The target is a Holliday junction resolvase, an enzyme that cuts four-way DNA junctions; the sequence used may be just one domain of it. The site in question combined its N-terminal segment, a strand, a helix and a loop nearer the C-terminus, and the binder was a nanobody of 117 residues. Every structure and effect on binding described here came from prediction, and none was measured.

Target sequence: MTNFTEITLAMDLSLSSPGFAVLAVCIDNGERKPIILEKSHVKTNPKHSHGARIADIADEIARLMTIYLPQHLVREKGFSRFPAVTQTLFKIVGISDYMAYIHADATVAEISPTSVKKTVAGSGKASKQDVQDAVIRILQIEQADYFANDDESDAAACGIAYLLGKGLIAS

Starting nanobody: QVQLVESGGGLVQSGDSLRLSCTASGRLSNFVRLGWYRQAPGKRRELVADIFFNGSTSYADSVKGRFTISRDNTKDTVYLQMNSLKPEDTAVYYCNAIDVRERVLYWGKGTQVTVSS

Here is the predicted structure of the unmutated complex.
């Protein structure tokens, strides 16, 4: 029997395919190690309104927050050079802030993609594969395709970067 | 305090099937994730399959298409159906459960699976 704490909901947000990871920290043999409690993603229907697609995303955030009661919430900071894409992304960012407030009176931490790469894989220039390999190694999973897609693994990477940056796990 | 008890291991021939069972002394519905791990001699323990509360499952590449994880909440039991067994599946198989309310990971004591050629 091993206790865990520092339950963290990590999010890689988009309108079409947001990814989520729920992480925690075990103390085993005096070493703080991350574990994964859940991984998930949503694929919204592009034929539906933005409001309907946002509702699907909010439902998943609510489900995860209700089940896990996370102590930490974090998202990867998103950017686009196209104003319409940026405007759409900020709708999803806004929903994540709203859901954090109404469910937990909490705020959502943000981590830049470059910071995630540097923290998790050792270089801000790390490839997506380098980051995924590091995530799997850090979680001690001997399974290269553990995550269903990049959105789940990017969310997990964000959560690991958060835990490392807070000194809650050792690399 | 929850106990996990594995059963169904044994010695079988290549190509055979086995079904592992893991029975919890508490209710399975209290666990957000249930999993099967295995450890072969000289190797690290590896995840074989897991099943989440939302019903999603994942499998190691080496067992996809051959192994199926399932659960029966009425019997508080999680299963690993192992078909088309190979010698490389030889390992001790461990059941794992995550209880979020108690913030605890539970492990079974393991059951040996040996596949001879």
């Amino acid at each position: 029997m091993t206790n865990f704490t520092e339950i963290t909901l990590a999010m890689d947000l988009s309108l079409s395919s947001p990814g989520f990871a729920v992480l925690a920290v075990c103390i085993d043999n005096g070493e703080r190690k991350p574990i994964i409690l859940e991984k998930s993603h949503v694929k919204t229907n592009p034929k539906h309104s933005h409001g309907a697609r946002i509702a699907d995303i909010a439902d998943e955030i609510a489900r995860l927050m209700t089940i896990y009661l996370p102590q930490h919430l974090v998202r990867e900071k998103g950017f686009s050079r196209f104003p319409a894409v940026t405007q759409t992304l900020f709708k999803i960012v806004g929903i994540s802030d709203y859901m954090a407030y109404i469910h937990a009176d909490a705020t959502v931490a943000e981590i830049s993609p470059t910071s995630v790469k540097k923290t998790v894989a050792g270089s801000g220039k790390a490839s997506k594969q380098d980051v995924q390999d590091a995530v799997i190694r850090i979680l001690q999973i001997e399974q290269a395709d553990y995550f269903a897609n990049d959105d789940e693994s990017d969310a997990a990477a964000c959560g690991i970067a958060y835990l490392l940056g807070k000194g809650l796990i050792a690399s | 305090q929850v106990q996990l008890v594995e059963s169904g291991g044994g010695l079988v021939q290549s190509g055979d099937s086995l079904r592992l069972s893991c029975t919890a002394s508490g209710r399975l519905s209290n666990f957000v994730r249930l999993g099967w791990y295995r450890q072969a001699p000289g190797k690290r323990r590896e995840l074989v399959a897991d099943i989440f509360f939302n019903g999603s499952t994942s499998y190691a590449d080496s067992v996809k298409g051959r192994f199926t994880i399932s659960r029966d909440n009425t019997k508080d039991t999680v299963y690993l159906q192992m078909n088309s067994l190979k010698p490389e599946d030889t390992a001790v198989y461990y059941c794992n459960a995550i209880d979020v309310r108690e913030r605890v990971l539970y492990w079974g004591k393991g059951t040996q699976v040996t596949v001879s050629s």

Residues are numbered sequentially along each chain, without an antibody numbering scheme. All mutations were in the nanobody, each made on the best design so far.

The first candidate was Ser58→Asn in CDR2. The starting design could not be placed confidently on the target, so the serine had no contacts to assign. The mutation gave a predicted gain and was kept. Asn58 hydrogen-bonded to the target's Lys39 and packed against its Tyr146, suggesting that the longer amide reached partners a serine could not.

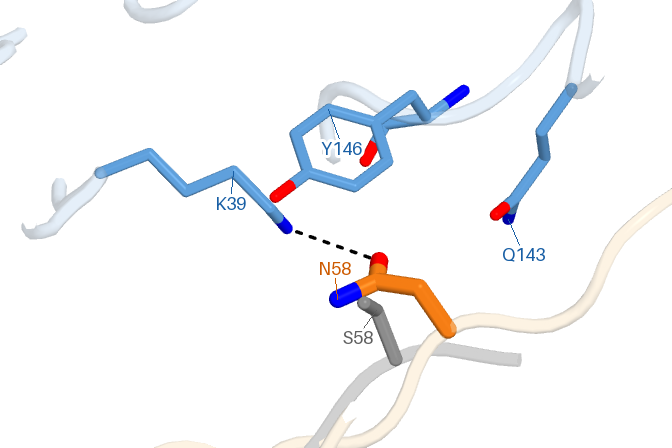
Ser58→Asn near Lys39, Gln143 and Tyr146, with the old side chain in gray, the new one in orange and target residues in blue. In every panel, a dashed line is a polar contact in that particular model; the text counts only contacts that most of the models share.

Asp99→Leu changed a CDR3 residue that only grazed the target's Phe4. A large predicted loss followed, and the mutation was dropped. The nanobody no longer had a reliable pose. So faint a contact hardly explains this, though a bulky hydrophobic residue here may have disturbed the loop's shape.

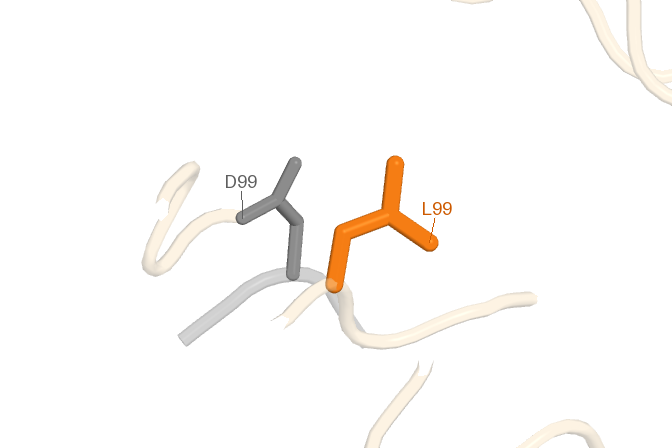
Asp99→Leu laid onto the earlier design's pose, with no target residue close enough to draw.

The next candidate paired Arg33→Ser in CDR1 with Val100→Leu in CDR3. The arginine brushed the target's Ile36, Leu37 and Tyr146, while the valine lay against its Tyr68. Together they produced a large predicted loss and were discarded. No dependable pose emerged, and either the shortened side chain at 33 or the altered shape at 100 could have been responsible.

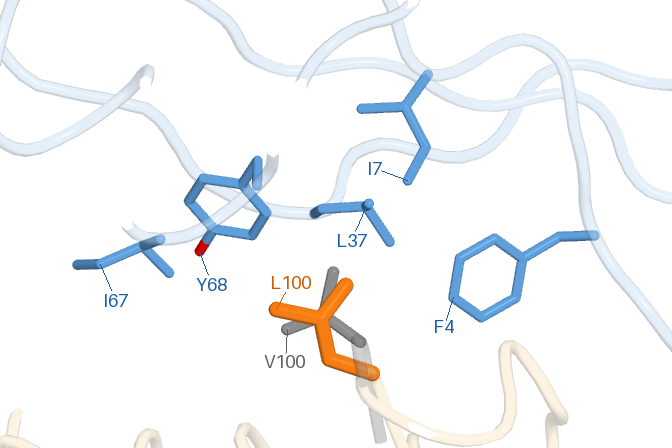
Val100→Leu with the target's Phe4, Ile7, Leu37, Ile67 and Tyr68.

Leu105→Trp also fell in CDR3. The leucine packed against the target's Phe4 and Ile35, and its backbone hydrogen-bonded to that of Thr2. The predicted loss was large, so leucine stayed. With tryptophan the complex could not be modelled confidently, probably because a broad, rigid indole did not fit where the backbone lay so close to the target.

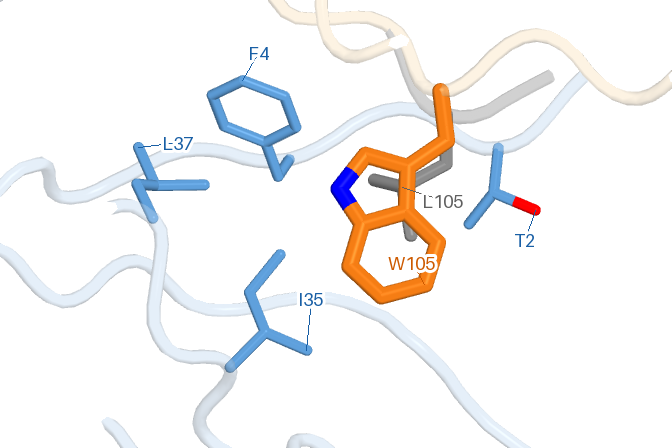
Leu105→Trp with the target's Thr2, Phe4, Ile35 and Leu37.

In CDR2, Phe53→Met replaced a residue with no consistent target contact. This brought a predicted gain and was carried forward. The methionine made no consistent contact either, leaving the improvement unexplained by the interface.

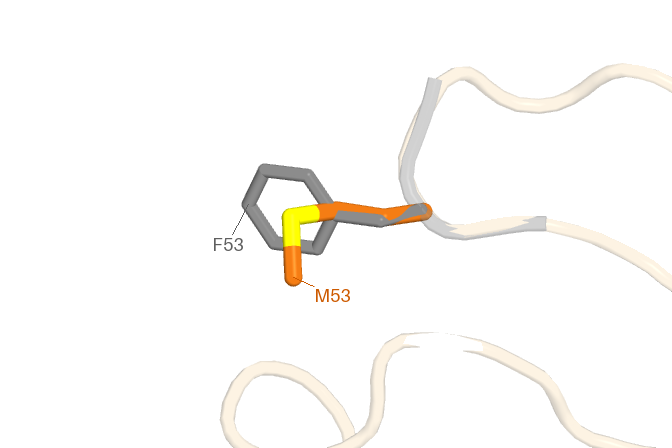
Phe53→Met, with no target residue near enough to be shown.

Val104→Thr, Leu105→Ile and Tyr106→Leu then changed consecutive CDR3 positions. Val104 and Tyr106 rested on the target's Met1, while Leu105 held its backbone bond to Thr2 and its packing with Phe4 and Ile35. The set was rejected with a predicted loss. The new residues kept those contacts and Ile105 also reached the target's Cys26, but the nanobody's Lys64 lost its packing on Gln143. A polar threonine or a smaller leucine may have covered Met1 less well, although the effects could not be separated.

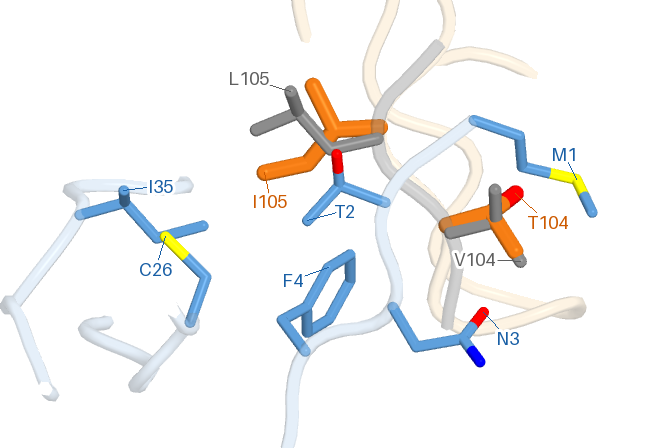
Leu105→Ile and Val104→Thr beside the target's Met1, Thr2, Asn3, Phe4, Cys26 and Ile35.

Another candidate combined Asn54→Thr in CDR2 with Asp99→Ser in CDR3. The asparagine had no steady partner on the target, and the aspartate just touched Phe4. The result was a predicted gain, and both joined the best design so far. Thr54 lightly touched the target's Glu38 and Arg63, Ser99 still grazed Phe4, and the nanobody's Lys64 came away from Gln143. These contacts explain little, and neither mutation can take the credit alone. Still, the workable residues at 99, aspartate and serine, were both small and polar, unlike leucine.

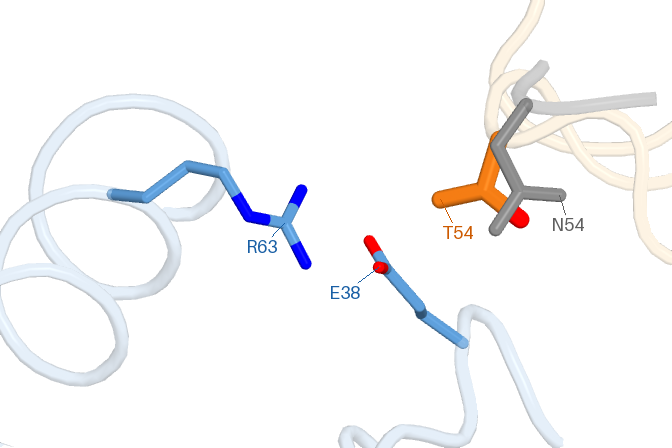
Asn54→Thr with the target's Glu38 and Arg63.

Tyr106→Trp enlarged the CDR3 aromatic lying on the target's Met1. The prediction was essentially unchanged, and tyrosine was retained. Tryptophan packed on the same methionine, so the extra ring area apparently found nothing more to engage.

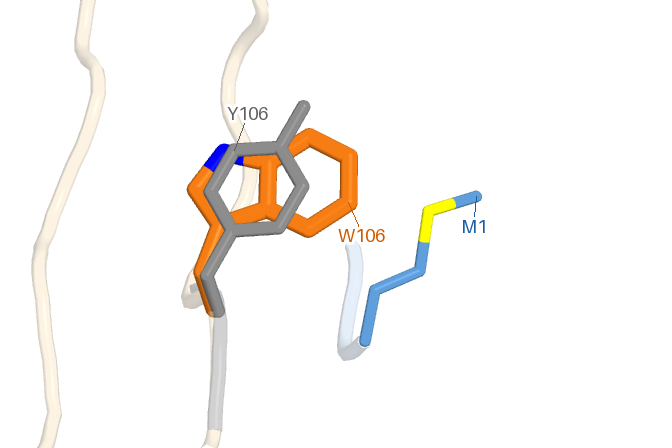
Tyr106→Trp beside the target's Met1.

Val104→Ile lengthened the other CDR3 side chain resting on Met1. It made no appreciable predicted difference and was not adopted. Ile104 still packed on Met1, while the neighbouring Leu105 lost touch with the target's Ile35. The position seemed to tolerate a slightly larger aliphatic residue without benefiting from it.

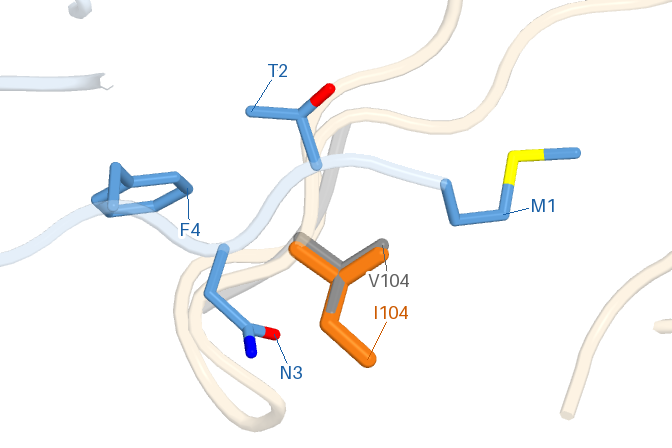
Val104→Ile with the target's Met1, Thr2, Asn3 and Phe4.

Phe52→Tyr in CDR2 was tried with Leu105→Phe in CDR3. Phe52 lay across the target's Leu37, Glu38, Lys39 and Tyr146; Leu105 was backbone-bonded to Thr2 and packed on Thr2, Phe4 and Ile35. The pair suffered a large predicted loss and was set aside. Its placement on the target became uncertain. As with tryptophan, an aromatic ring may have crowded position 105, but the added hydroxyl at 52 could also have been at fault.

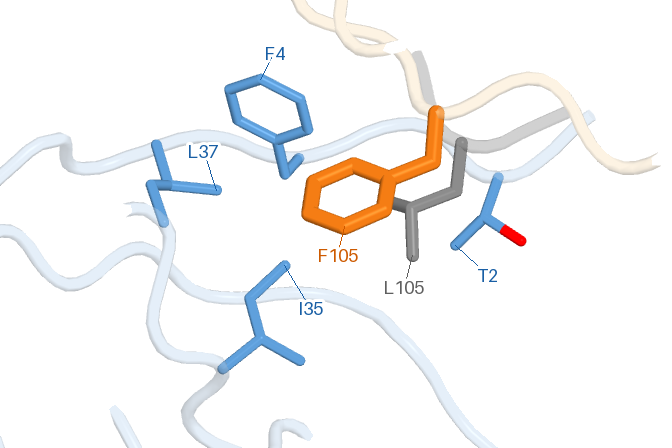
Leu105→Phe with the target's Thr2, Phe4, Ile35 and Leu37.

Ser56→Asp in CDR2 came together with Arg103→Leu and Leu105→Ile in CDR3. Ser56 only skimmed the target's Lys39. Arg103 made a backbone-to-backbone hydrogen bond with Phe4 and packed on Phe4 and Ile7, and Leu105 sat against Thr2, Phe4 and Ile35, backbone-bonded to Thr2. A predicted gain resulted, and all three were kept. Asp56 formed a salt bridge with Lys39, Leu103 and Ile105 preserved their predecessors' contacts, and the framework's Trp107 gained a hydrogen bond to Thr2. The new charge pair and a more hydrophobic partner for Phe4 and Ile7 are both plausible reasons, but no mutation was tested alone.

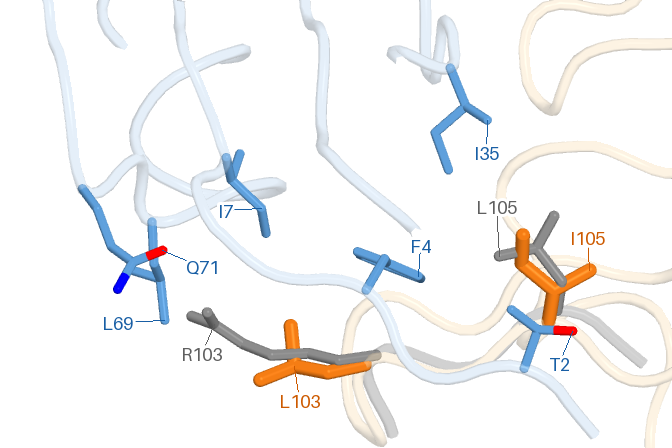
Arg103→Leu and Leu105→Ile with the target's Thr2, Phe4, Ile7, Ile35, Leu69 and Gln71.

Val100→Asn put an amide in place of the CDR3 side chain packed on the target's Tyr68. That meant a large predicted loss, and valine remained. No confident arrangement of the complex was found. Asparagine is close to valine in size, so its polarity or different branching probably suited this hydrophobic contact poorly.

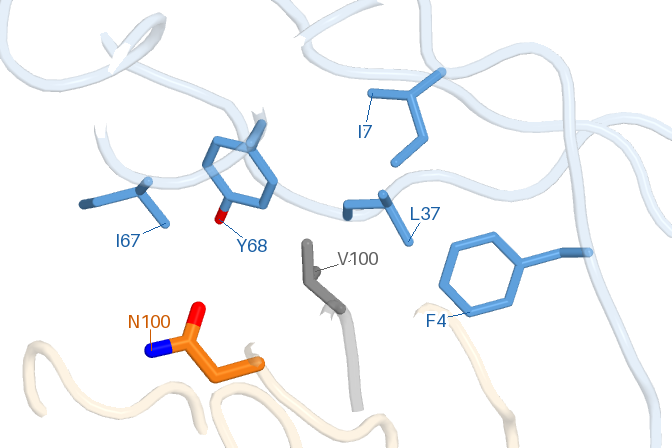
Val100→Asn laid onto the earlier design's pose, with the target's Phe4, Ile7, Leu37, Ile67 and Tyr68.

Val32→Trp changed the CDR1 residue that also leaned on Tyr68. The candidate was dropped after a large predicted loss. It lacked a well-defined pose, most likely because the indole needed more room than there was beside the target's helix.

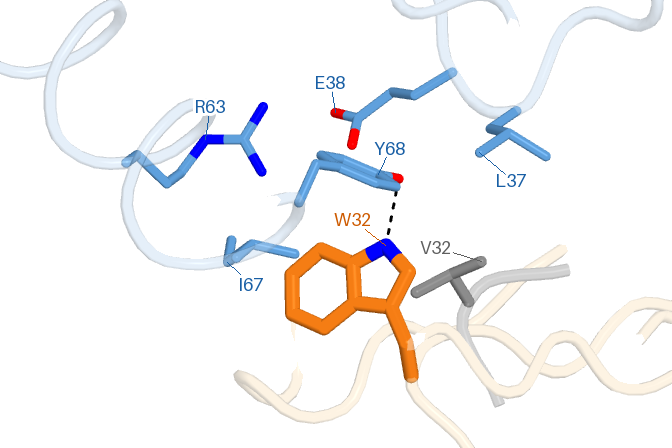
Val32→Trp with the target's Leu37, Glu38, Arg63, Ile67 and Tyr68.

Arg33→Ile in CDR1 was combined with two CDR3 reversions, Ser99→Asp and Ile105→Leu. Arg33 by now hydrogen-bonded to the backbone of the target's Ile36, Ser99 grazed Phe4, and Ile105 had its backbone bond to Thr2 and packing on Thr2, Phe4 and Ile35. This gave a large predicted loss, and none was kept. The pose was no longer reliable. Because Asp99 and Leu105 had both served in confidently placed designs, suspicion falls on removing the arginine, whose hydrogen bond isoleucine cannot supply. That fits the earlier Arg33→Ser candidate, though neither isolated the position.

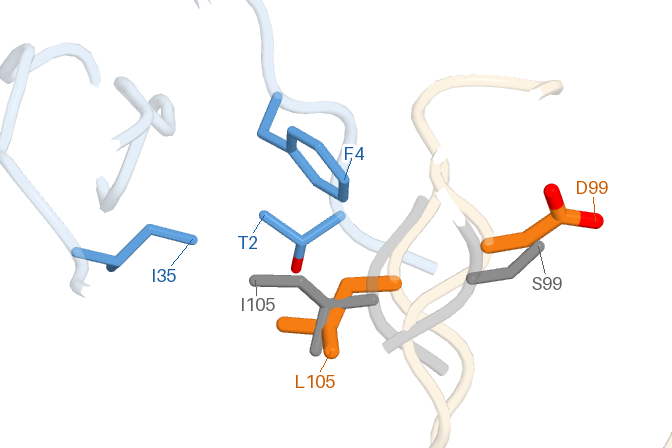
Ile105→Leu and Ser99→Asp with the target's Thr2, Phe4 and Ile35.

Tyr59→Ser in CDR2 accompanied Val100→Trp in CDR3. Tyr59 hydrogen-bonded through its backbone to the target's Gln143, and Val100 packed on Tyr68. The outcome was a large predicted loss, so both were rejected. Ser59 kept the backbone bond, Trp100 touched Ile67 as well as Tyr68, and the nanobody's Arg44 gained a salt bridge to Glu142, while its Trp107 lost the bond to Thr2. The contacts alone do not account for so large a drop. Given the leucine and asparagine results, position 100 may need valine's compact hydrophobic shape, but losing the Tyr59 ring could also have mattered.

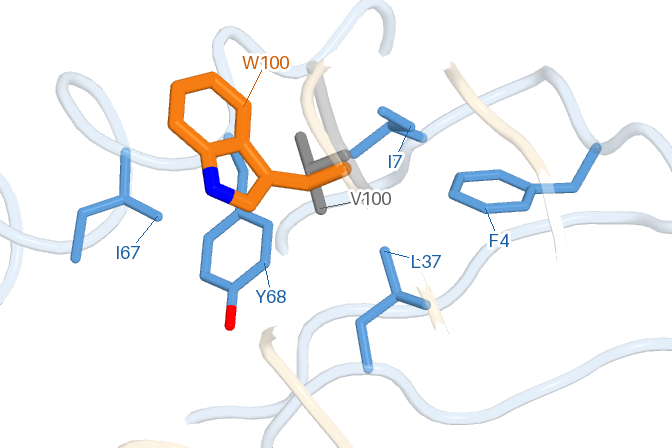
Val100→Trp with the target's Phe4, Ile7, Leu37, Ile67 and Tyr68.

Val32→Tyr placed a phenol ring at the CDR1 contact with the target's Tyr68. The predicted loss was large, and valine was retained. As with tryptophan, the nanobody could not be positioned with confidence, suggesting too little space here for an aromatic side chain.

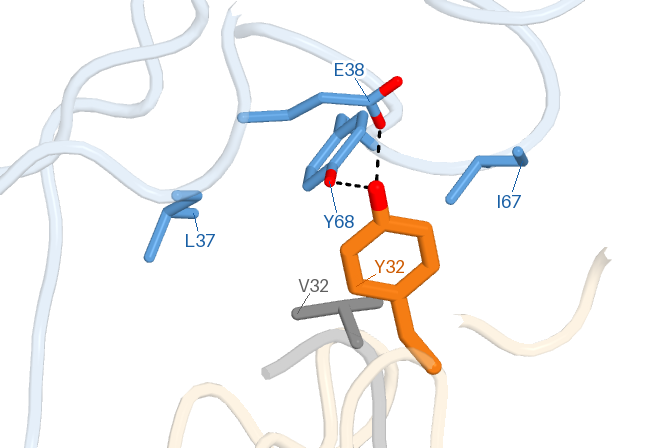
Val32→Tyr with the target's Leu37, Glu38, Ile67 and Tyr68.

The best design overall carried Phe53→Met, Asn54→Thr, Ser56→Asp, Ser58→Asn, Asp99→Ser, Arg103→Leu and Leu105→Ile. It showed a large predicted gain over the start and had a confidently modelled interface.

Final nanobody: QVQLVESGGGLVQSGDSLRLSCTASGRLSNFVRLGWYRQAPGKRRELVADIFMTGDTNYADSVKGRFTISRDNTKDTVYLQMNSLKPEDTAVYYCNAISVRELVIYWGKGTQVTVSS

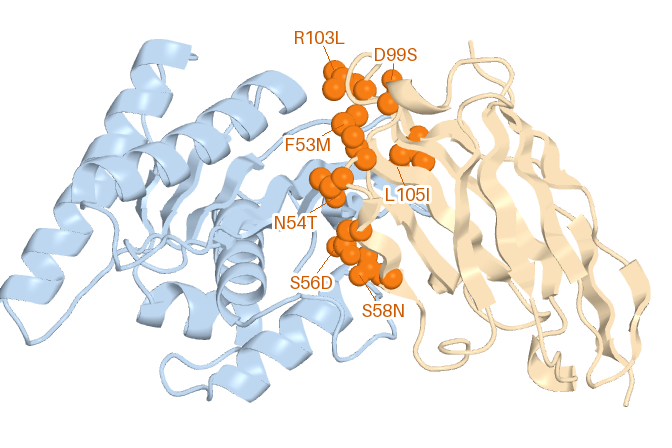
The whole final complex, with the target in pale blue, the nanobody in pale orange and side chains that differ from the start as orange spheres.

Taken together, the predictions favor a binder whose CDR3 runs along the target's N-terminus, with backbone hydrogen bonds from position 103 to Phe4 and from 105 to Thr2. Aliphatic side chains suited this stretch: Ile98 on the target's Phe4 and Leu37, Leu103 on Phe4 and Ile7, and leucine or isoleucine at 105 against Ile35. The target's Met1 accepted valine or isoleucine at 104 and tyrosine or tryptophan at 106. Its Tyr68 was best met by compact valines at 32 and 100.

Around the target's Lys39 and Tyr146, the predictions favor Phe52 for packing, with polar partners nearby: Asp56 and Asn58 for the lysine, and Asp50 for the tyrosine. Arg33 appears worth keeping for its bond to the Ile36 backbone. The nanobody's Tyr59, Asp61 and Lys64 engaged the target loop from Glu142 to Asp145, though Asp61 sat near the like charge of Asp145. The things to avoid, by these predictions, are aromatic bulk at 32 and 105, a polar or probably any larger residue at 100, and a bulky hydrophobic one at 99.